# Shaping a nanobody against ribonuclease P protein component 1

A protein surface that mixes exposed backbone, nonpolar side chains and charges poses an awkward chemical problem: a binder must cover the nonpolar parts while repaying the polar groups for the water it displaces. Ribonuclease P protein component 1 from Candidatus Lokiarchaeota archaeon presented such a site, with a strand running through I70, E72 and N74, the charged R63 nearby, and a loop spanning N25 to P28. All structures and outcomes described here were computed, and none was measured in an assay.

Target sequence: MKIKPRNIINQKLIGLRVQVLSVHNNLPKWEGLIIDETKNLFIISEKNKKKEIRIPKNGNLFRFYVKNKIIEVNGSLLIGRPEYRIKMKRKY

Starting nanobody, 120 residues: QVQLQESGGGLVQAGGSLRLSCAASGSTSSITSMGWYRQAPGKEREFVAGINRSGNTRYADSVKGRFTISRDNDTVYLQMNSLKPEDTAVYYCAAEIREGGYASLVIEYWGQGTQVTVSS

The two are predicted to dock like this:
């Protein structure tokens, strides 16, 4: 399935490269690979560093790098355990 | 479409200063932010500094206190002070626009890059 803005909330996100921005200023704060996900958090392996960071879904914008696209999603729309979020009906 | 043109790169001794400029042309009213990235040989391109439409700025930790980003209309500047050999890289200007609703495509435009070389 081709990842698009309409279906990003239903996708497996572990392994994707991501940039994280504050909803307040839309400028990059962190970037790296998503290595794990909980209901409220992403666990990200930070670029150029040997550490993992825990990033709340709420209060942040997430830019997923998917092939030749960058899809930006408000983290509030990604709340939920991954096994449920992937199976959710799309409203669009 | 947006076109970006960088200028101001060059060779400078450690401790010196350079000022980079990036002029945007084309459909510039849709730009949501502009910034600078850099890429040293054998390394990935990395974020240096950014500025949004409201004038908010953000810097990579490695350049805080030494670099200053500013914007005048469709031109963005990067003042680079106290330059170090590790700042040697090709510096790329970037601009972003967004398309779509609650989940957006972010479209990035890039300049061709300008070389900055800092000698010891």
């Amino acid at each position: 399935m081709k990842i698009k803005p309409r279906n990003i909330i239903n996708q497996k996100l572990i392994g994707l490269r991501v940039q994280v921005l504050s909803v307040h200023n839309n400028l990059p704060k962190w970037e790296g690979l998503i290595i794990d996900e909980t209901k409220n958090l992403f666990i990200i392996s930070e670029k150029n560093k040997k550490k993992e960071i825990r990033i709340p879904k709420n209060g942040n914008l997430f830019r997923f790098y998917v092939k030749n696209k960058i899809i930006e999603v408000n983290g509030s729309l990604l709340i939920g355990r991954p096994e449920y979020r992937i199976k959710m009906k799309r409203k669009y | 479409q947006v076109q970006l043109q960088e200028s101001g790169g060059g060779l400078v001794q450690a401790g010196g200063s350079l000022r980079l400029s990036c002029a945007a042309s084309g459909s510039t009213s849709s730009i949501t932010s502009m910034g600078w990235y850099r890429q040293a040989p054998g390394k990935e391109r990395e974020f240096v500094a950014g500025i949004n439409r409201s004038g908010n700025t953000r810097y990579a930790d490695s350049v805080k206190g030494r670099f200053t980003i500013s914007r005048d209309n469709d031109t963005v500047y990067l003042q680079m002070n106290s330059l170090k050999p590790e700042d040697t890289a090709v510096y790329y200007c970037a601009a972003e626009i967004r398309e779509g609703g609650y989940a957006s495509l972010v479209i990035e435009y890039w300049g061709q890059g300008t070389q900055v070389t800092v000698s010891s």

Residues are numbered sequentially along each chain, not by an antibody scheme. In the starting model, the nanobody's CDR3 formed backbone hydrogen bonds with target I70 and E72, CDR2 met the target loop, and framework residues reached target P28 and K47. Each mutant of the nanobody was compared with the parent sequence, meaning the best design up to that point.

## Y102F

In CDR3, Y102 rested against target L77 and Y92. Removing its hydroxyl was predicted to be neutral, and the parent sequence was kept. Phenylalanine still touched L77, while the Y92 contact and some framework contacts with target K47 disappeared, suggesting that these contributed little.

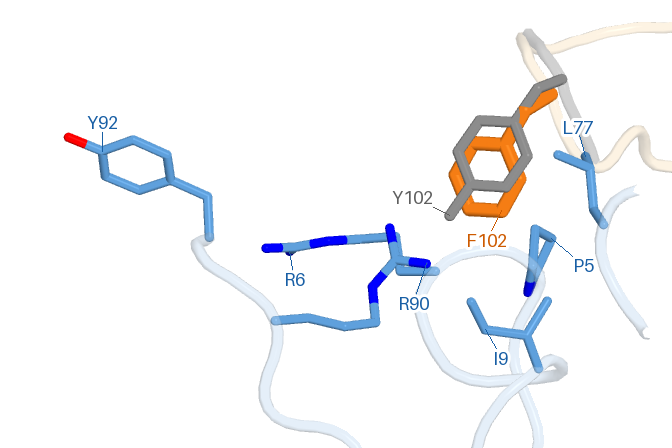
Y102F near target L77 and Y92, with the old side chain in gray, the new one in orange and target residues in blue. Only one of the repeated predictions is pictured each time, with dashes for its possible hydrogen bonds; only those that persist from model to model count as bonds in the text.

## A103I

The adjacent A103 touched only target P5. Isoleucine was strongly favored by the calculation, and this mutant became the parent sequence. The larger side chain reached target V73 and L77 as well as P5, and binder Y102 gained a backbone hydrogen bond with target N74. Isoleucine probably filled a hydrophobic hollow that alanine had left open, helping the backbones pair further along the strand.

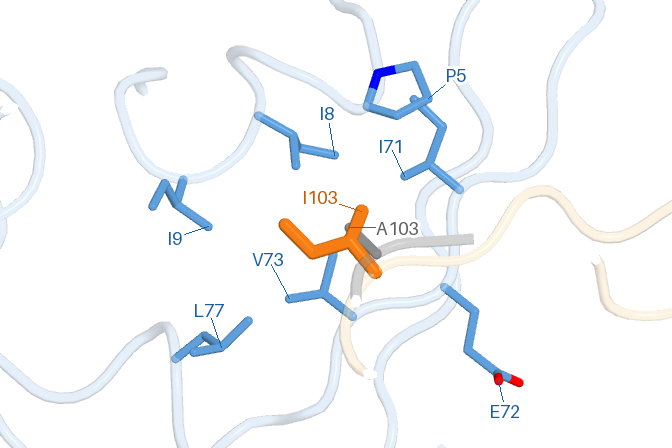
A103I among target P5, I8, V73 and L77.

## Y102R

Y102 now lay against target N74 and L77 and bonded to the N74 backbone. Arginine was predicted to be harmless, but was not adopted. It retained the L77 contact and lost those with N74, so an aromatic ring appeared unnecessary here.

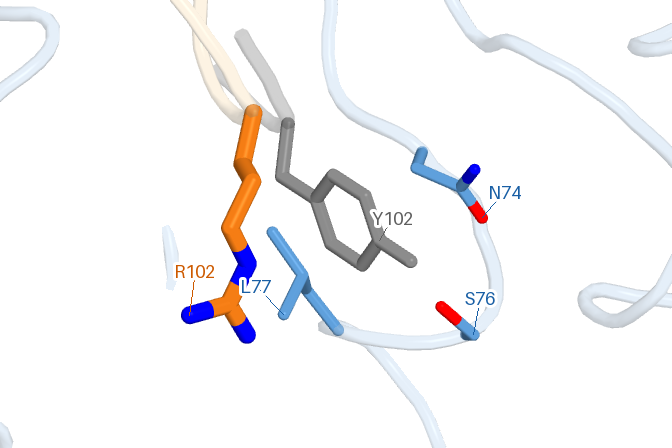
Y102R beside target N74, S76 and L77.

## I103L

I103 sat among target P5, V73 and L77. Its isomer leucine was predicted to destabilize the complex greatly, and isoleucine stayed. Leucine reached only P5, as alanine had. Since the isomers are similar in size and hydrophobicity, shape was the likely cause: isoleucine branches next to the backbone, which suits a strand and directs its bulk differently.

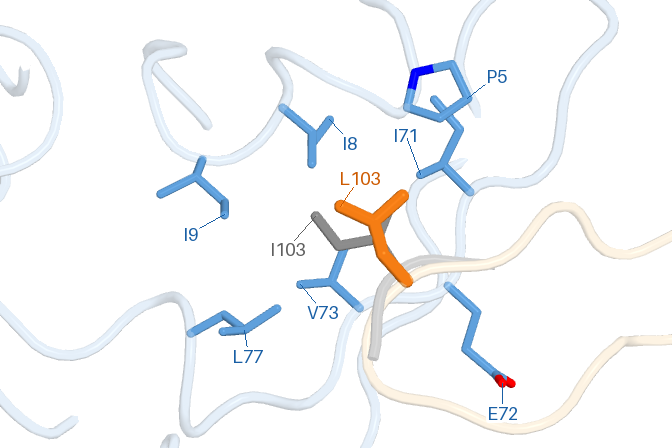
I103L with target P5, V73 and L77.

## N56Q

In CDR2, N56 leaned on target N25. Lengthening it to glutamine was predicted to be beneficial, and the mutation was carried forward. Q56 touched the same residue, while binder E108, in CDR3, gained a hydrogen bond to target Y65. The local contacts did not explain the gain.

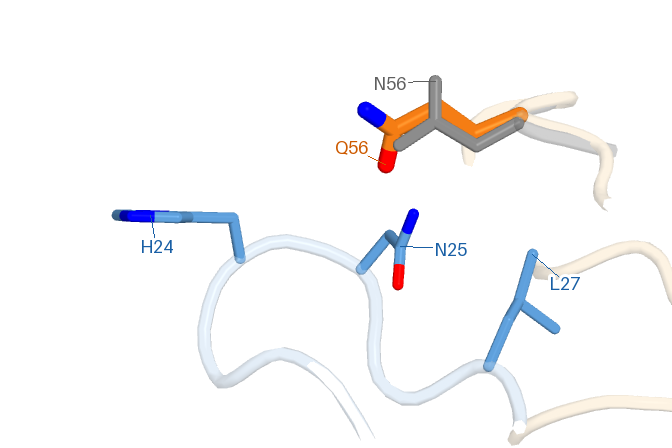
N56Q beside target H24, N25 and L27.

## E96Y

E96, at the base of CDR3, formed a salt bridge with target R63. The tyrosine mutant was more likely to bind, by the model, and became the parent sequence. The ring lay against R63, and binder R98 was no longer close to that like charge. An exposed salt bridge often yields little once desolvation is paid for, so an aromatic face may have been the better partner for this arginine.

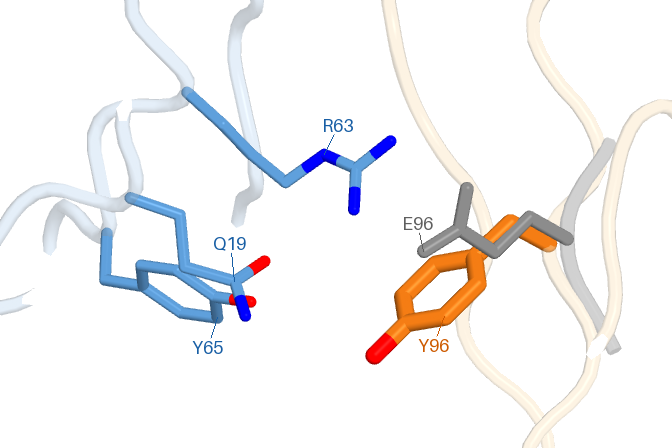
E96Y near target Q19, R63 and Y65.

## I103L with Q56 and Y96 in place

Leucine was tried again at position 103, where isoleucine still contacted target P5, V73 and L77. It was strongly disfavored by the calculation and discarded. This time it merely grazed target R6, and both the backbone bond to target N74 and the salt bridge to target K47 were lost. I103 thus seemed to help set the position of the whole nanobody.

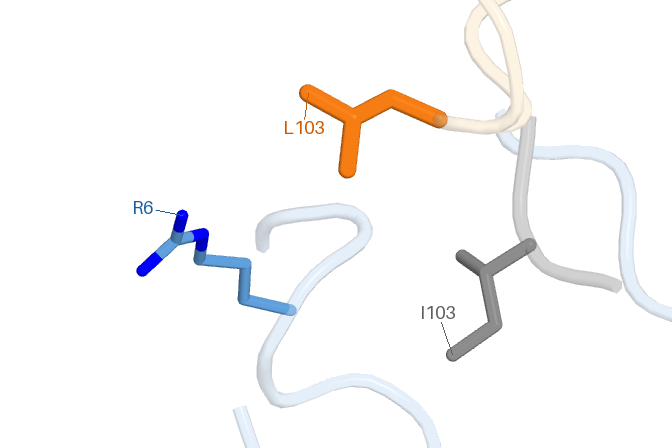
I103L near target R6, with the old binder laid onto the new pose.

## S33T

In CDR1, S33 only brushed target N26 and L27. Threonine was predicted to be neutral, leaving the parent sequence unchanged. Its extra methyl group brought firmer contact with both residues, but evidently too little to matter alone.

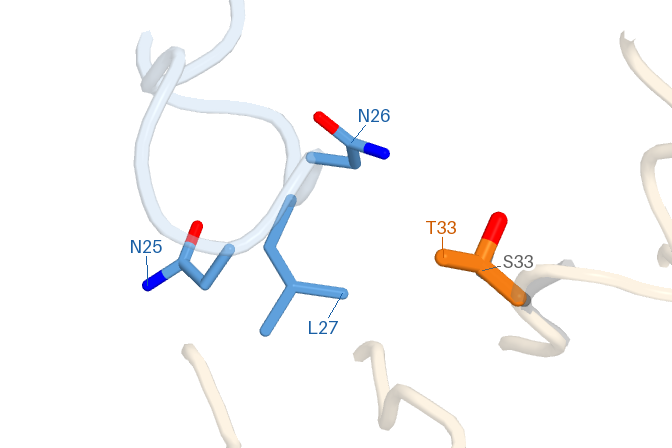
S33T against target N25, N26 and L27.

## S33D, G50S, Y96F and S104R

S33 and the CDR2 residue G50 lightly touched the target loop, Y96 covered target R63, and S104 in CDR3 bonded to the backbone of target E72. Mutating them together was predicted to be severely deleterious, and none of the mutations was kept. R104 added a salt bridge to E72, but D33, S50 and F96 had no lasting contact with the target. Framework contacts with target Q19, P28 and K47 were also lost. The interface appeared to have loosened broadly, though no single mutation could be blamed.

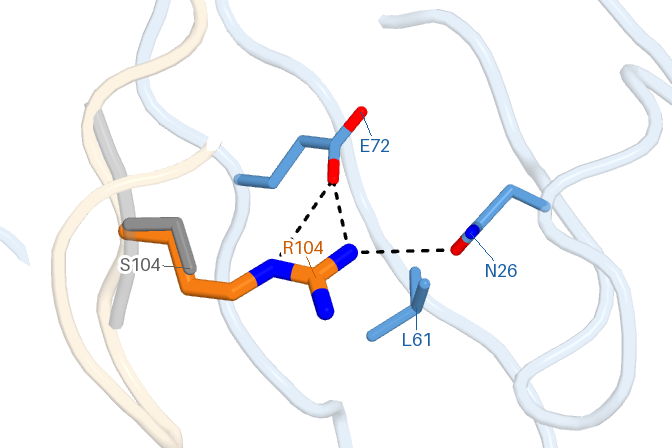
S104R, one of this mutant's mutations, near target N26, L61 and E72.

## G50T

G50 lay just within reach of target L27. Threonine was predicted to be very harmful, so glycine remained. T50 contacted target L27 and P28, but binder F47 lost P28 and binder Q56 lost target N25. A side chain here probably wedged the target loop away from its other partners, which would also fit the preceding mutant containing G50S.

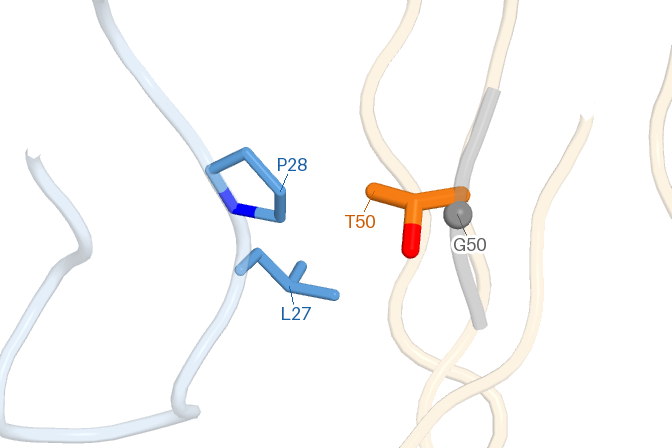
G50T facing target L27 and P28.

## S33T, Y96L, R98Q and Y102S

In the parent sequence, S33 skirted the target loop, Y96 met target R63, R98 formed a salt bridge with target E72, and Y102 touched target N74 and L77. The combination was disfavored by the calculation and set aside. T33 touched L27 and S102 kept the backbone bond to N74, but L96 scarcely reached R63, and Q98 traded the salt bridge for hydrogen bonds to target N26 and E72. Losing the ring at 96 or the charge at 98 may have been costly, although neither was isolated.

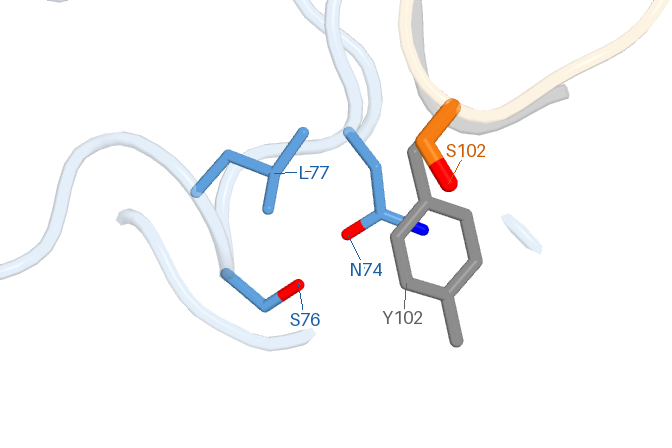
Y102S, one of this mutant's mutations, beside target N74, S76 and L77.

## Y102L

Y102 still contacted target N74 and L77. Leucine was predicted to leave the stability of the complex about the same, and was not retained. It preserved both contacts and the backbone bond, further evidence that this position accepted varied side chains.

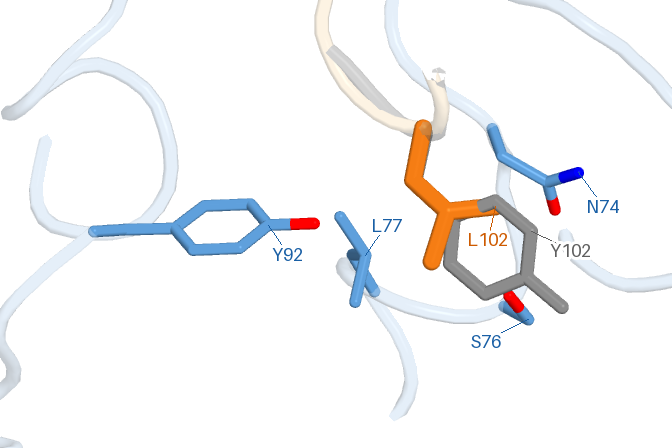
Y102L near target N74, L77 and Y92.

## V106T

In CDR3, V106 bonded to the backbone of target I70 and lay across I70 and E72. Threonine was predicted to be harmless, and the parent sequence stood. It kept these contacts and added a hydrogen bond to E72, while binder E44 lost its salt bridge to target K47. Threonine shares valine's branched shape, and its new bond may only have replaced one with water.

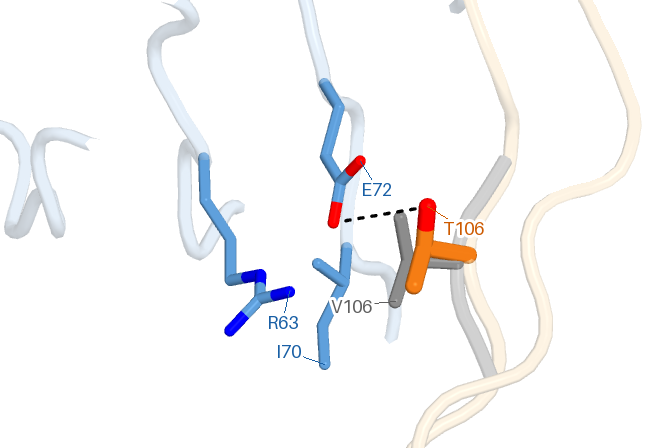
V106T with target R63, I70 and E72.

## R58G

R58, in CDR2, touched target L27 and K29 and donated a hydrogen bond to the backbone of target P28. Removing its side chain was predicted to be neutral, and glycine was not adopted. Only a faint L27 contact remained, but binder F47 gained a backbone hydrogen bond to target E31. That bond may have compensated, or the flexible arginine may have contributed little.

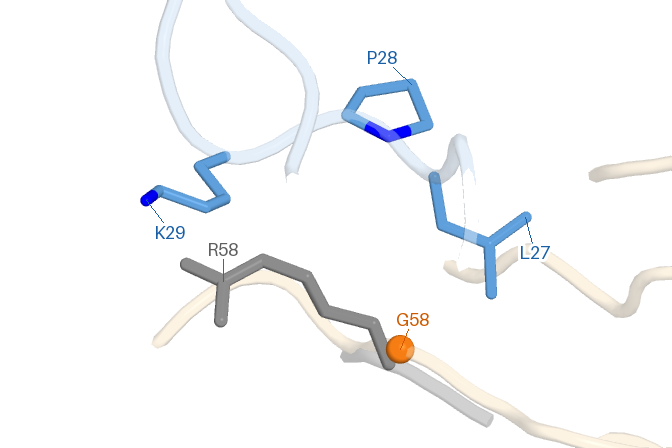
R58G near target L27, P28 and K29.

## S33T, R58A, Y102M and S104A

S33 and R58 bordered the target loop, while Y102 and S104 paired with the backbone at target N74 and E72. Together, these mutations were predicted to stabilize the complex, and all entered the parent sequence. T33 and A58 both touched target L27, M102 lay against target N74 and L77, and the backbone pairing survived. The bond from binder F47 to target E31 appeared again, as it had when R58 was previously shortened. Small nonpolar additions may have summed to a gain, but none could be credited individually.

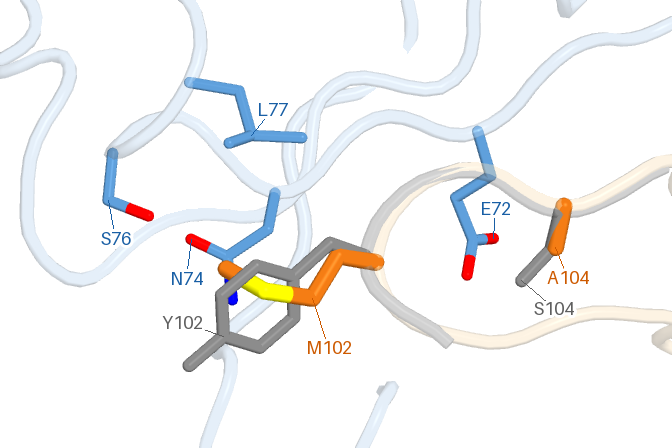
Y102M and S104A along target E72, N74 and L77.

## Q56E

Q56 rested against target N25. With glutamate, the nanobody was about as likely to bind, by the model, and glutamine was kept. The N25 contact persisted, suggesting that side-chain length mattered more here than charge.

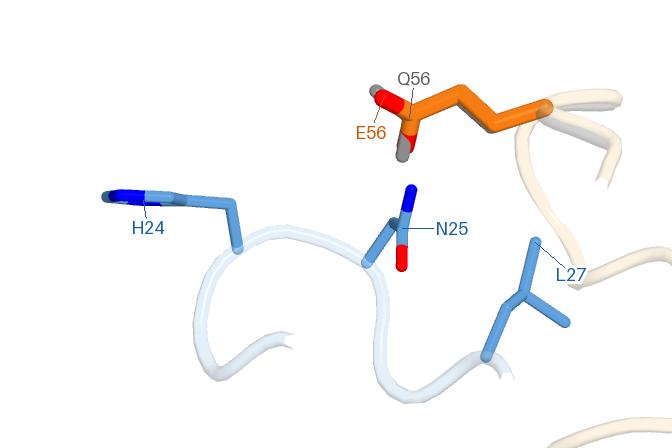
Q56E beside target H24, N25 and L27.

## Y96E, M102L, A104S and E108Q

Y96 covered target R63, M102 and A104 followed the target strand, and E108 touched target I70 and hydrogen-bonded to target Y65. This set was predicted to be deleterious and was dropped. Backbone pairing along the strand held and E96 regained its salt bridge, but binder R98 again lay near the like charge of R63, and the bonds to target Y65 and E31 were lost. Reversing the earlier E96Y gain was a plausible cause, though the other mutations may have contributed.

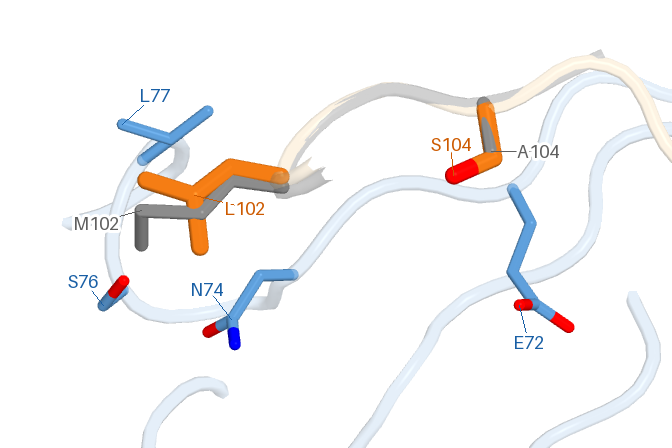
M102L and A104S along target E72, N74 and L77.

## The resulting design

The best design carried S33T, N56Q, R58A, E96Y, Y102M, A103I and S104A. It was strongly favored over the starting nanobody by the calculation, and its interface was predicted with confidence.

Final sequence: QVQLQESGGGLVQAGGSLRLSCAASGSTSSITTMGWYRQAPGKEREFVAGINRSGQTAYADSVKGRFTISRDNDTVYLQMNSLKPEDTAVYYCAAYIREGGMIALVIEYWGQGTQVTVSS

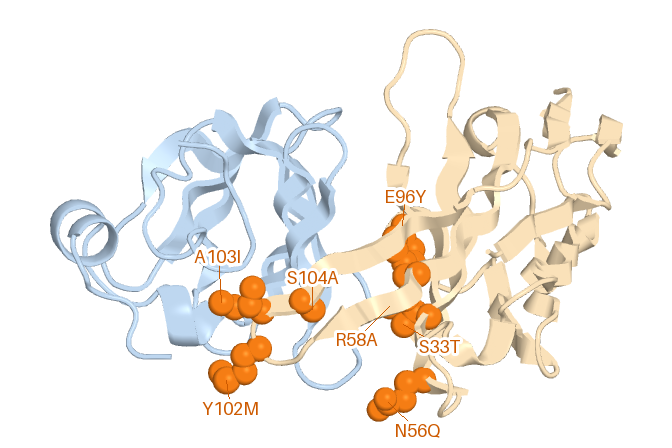
The whole final complex, with the target in pale blue, the binder in pale orange and side chains that differ from the start as orange spheres.

## What the target asks of a binder

The predictions favored a CDR3 whose backbone at 102, 104 and 106 paired with target N74, E72 and I70, anchored by isoleucine at 103 against target P5, V73 and L77. They preferred tyrosine to glutamate at 96, facing target R63, and glutamine or glutamate at 56, beside target N25. The best design also retained R98 against target E72, E108 against target Y65 and F47 against target P28, although these were not varied alone. Position 102 tolerated aromatic, aliphatic and charged side chains, 106 accepted valine or threonine, and small residues sufficed at 33 and 58.

The clearest things to avoid, by the model, were leucine at 103 and added bulk at glycine 50. Extra salt bridges and hydrogen bonds did not reliably improve predicted binding, which seemed to depend more on side chains whose shape let the backbones meet.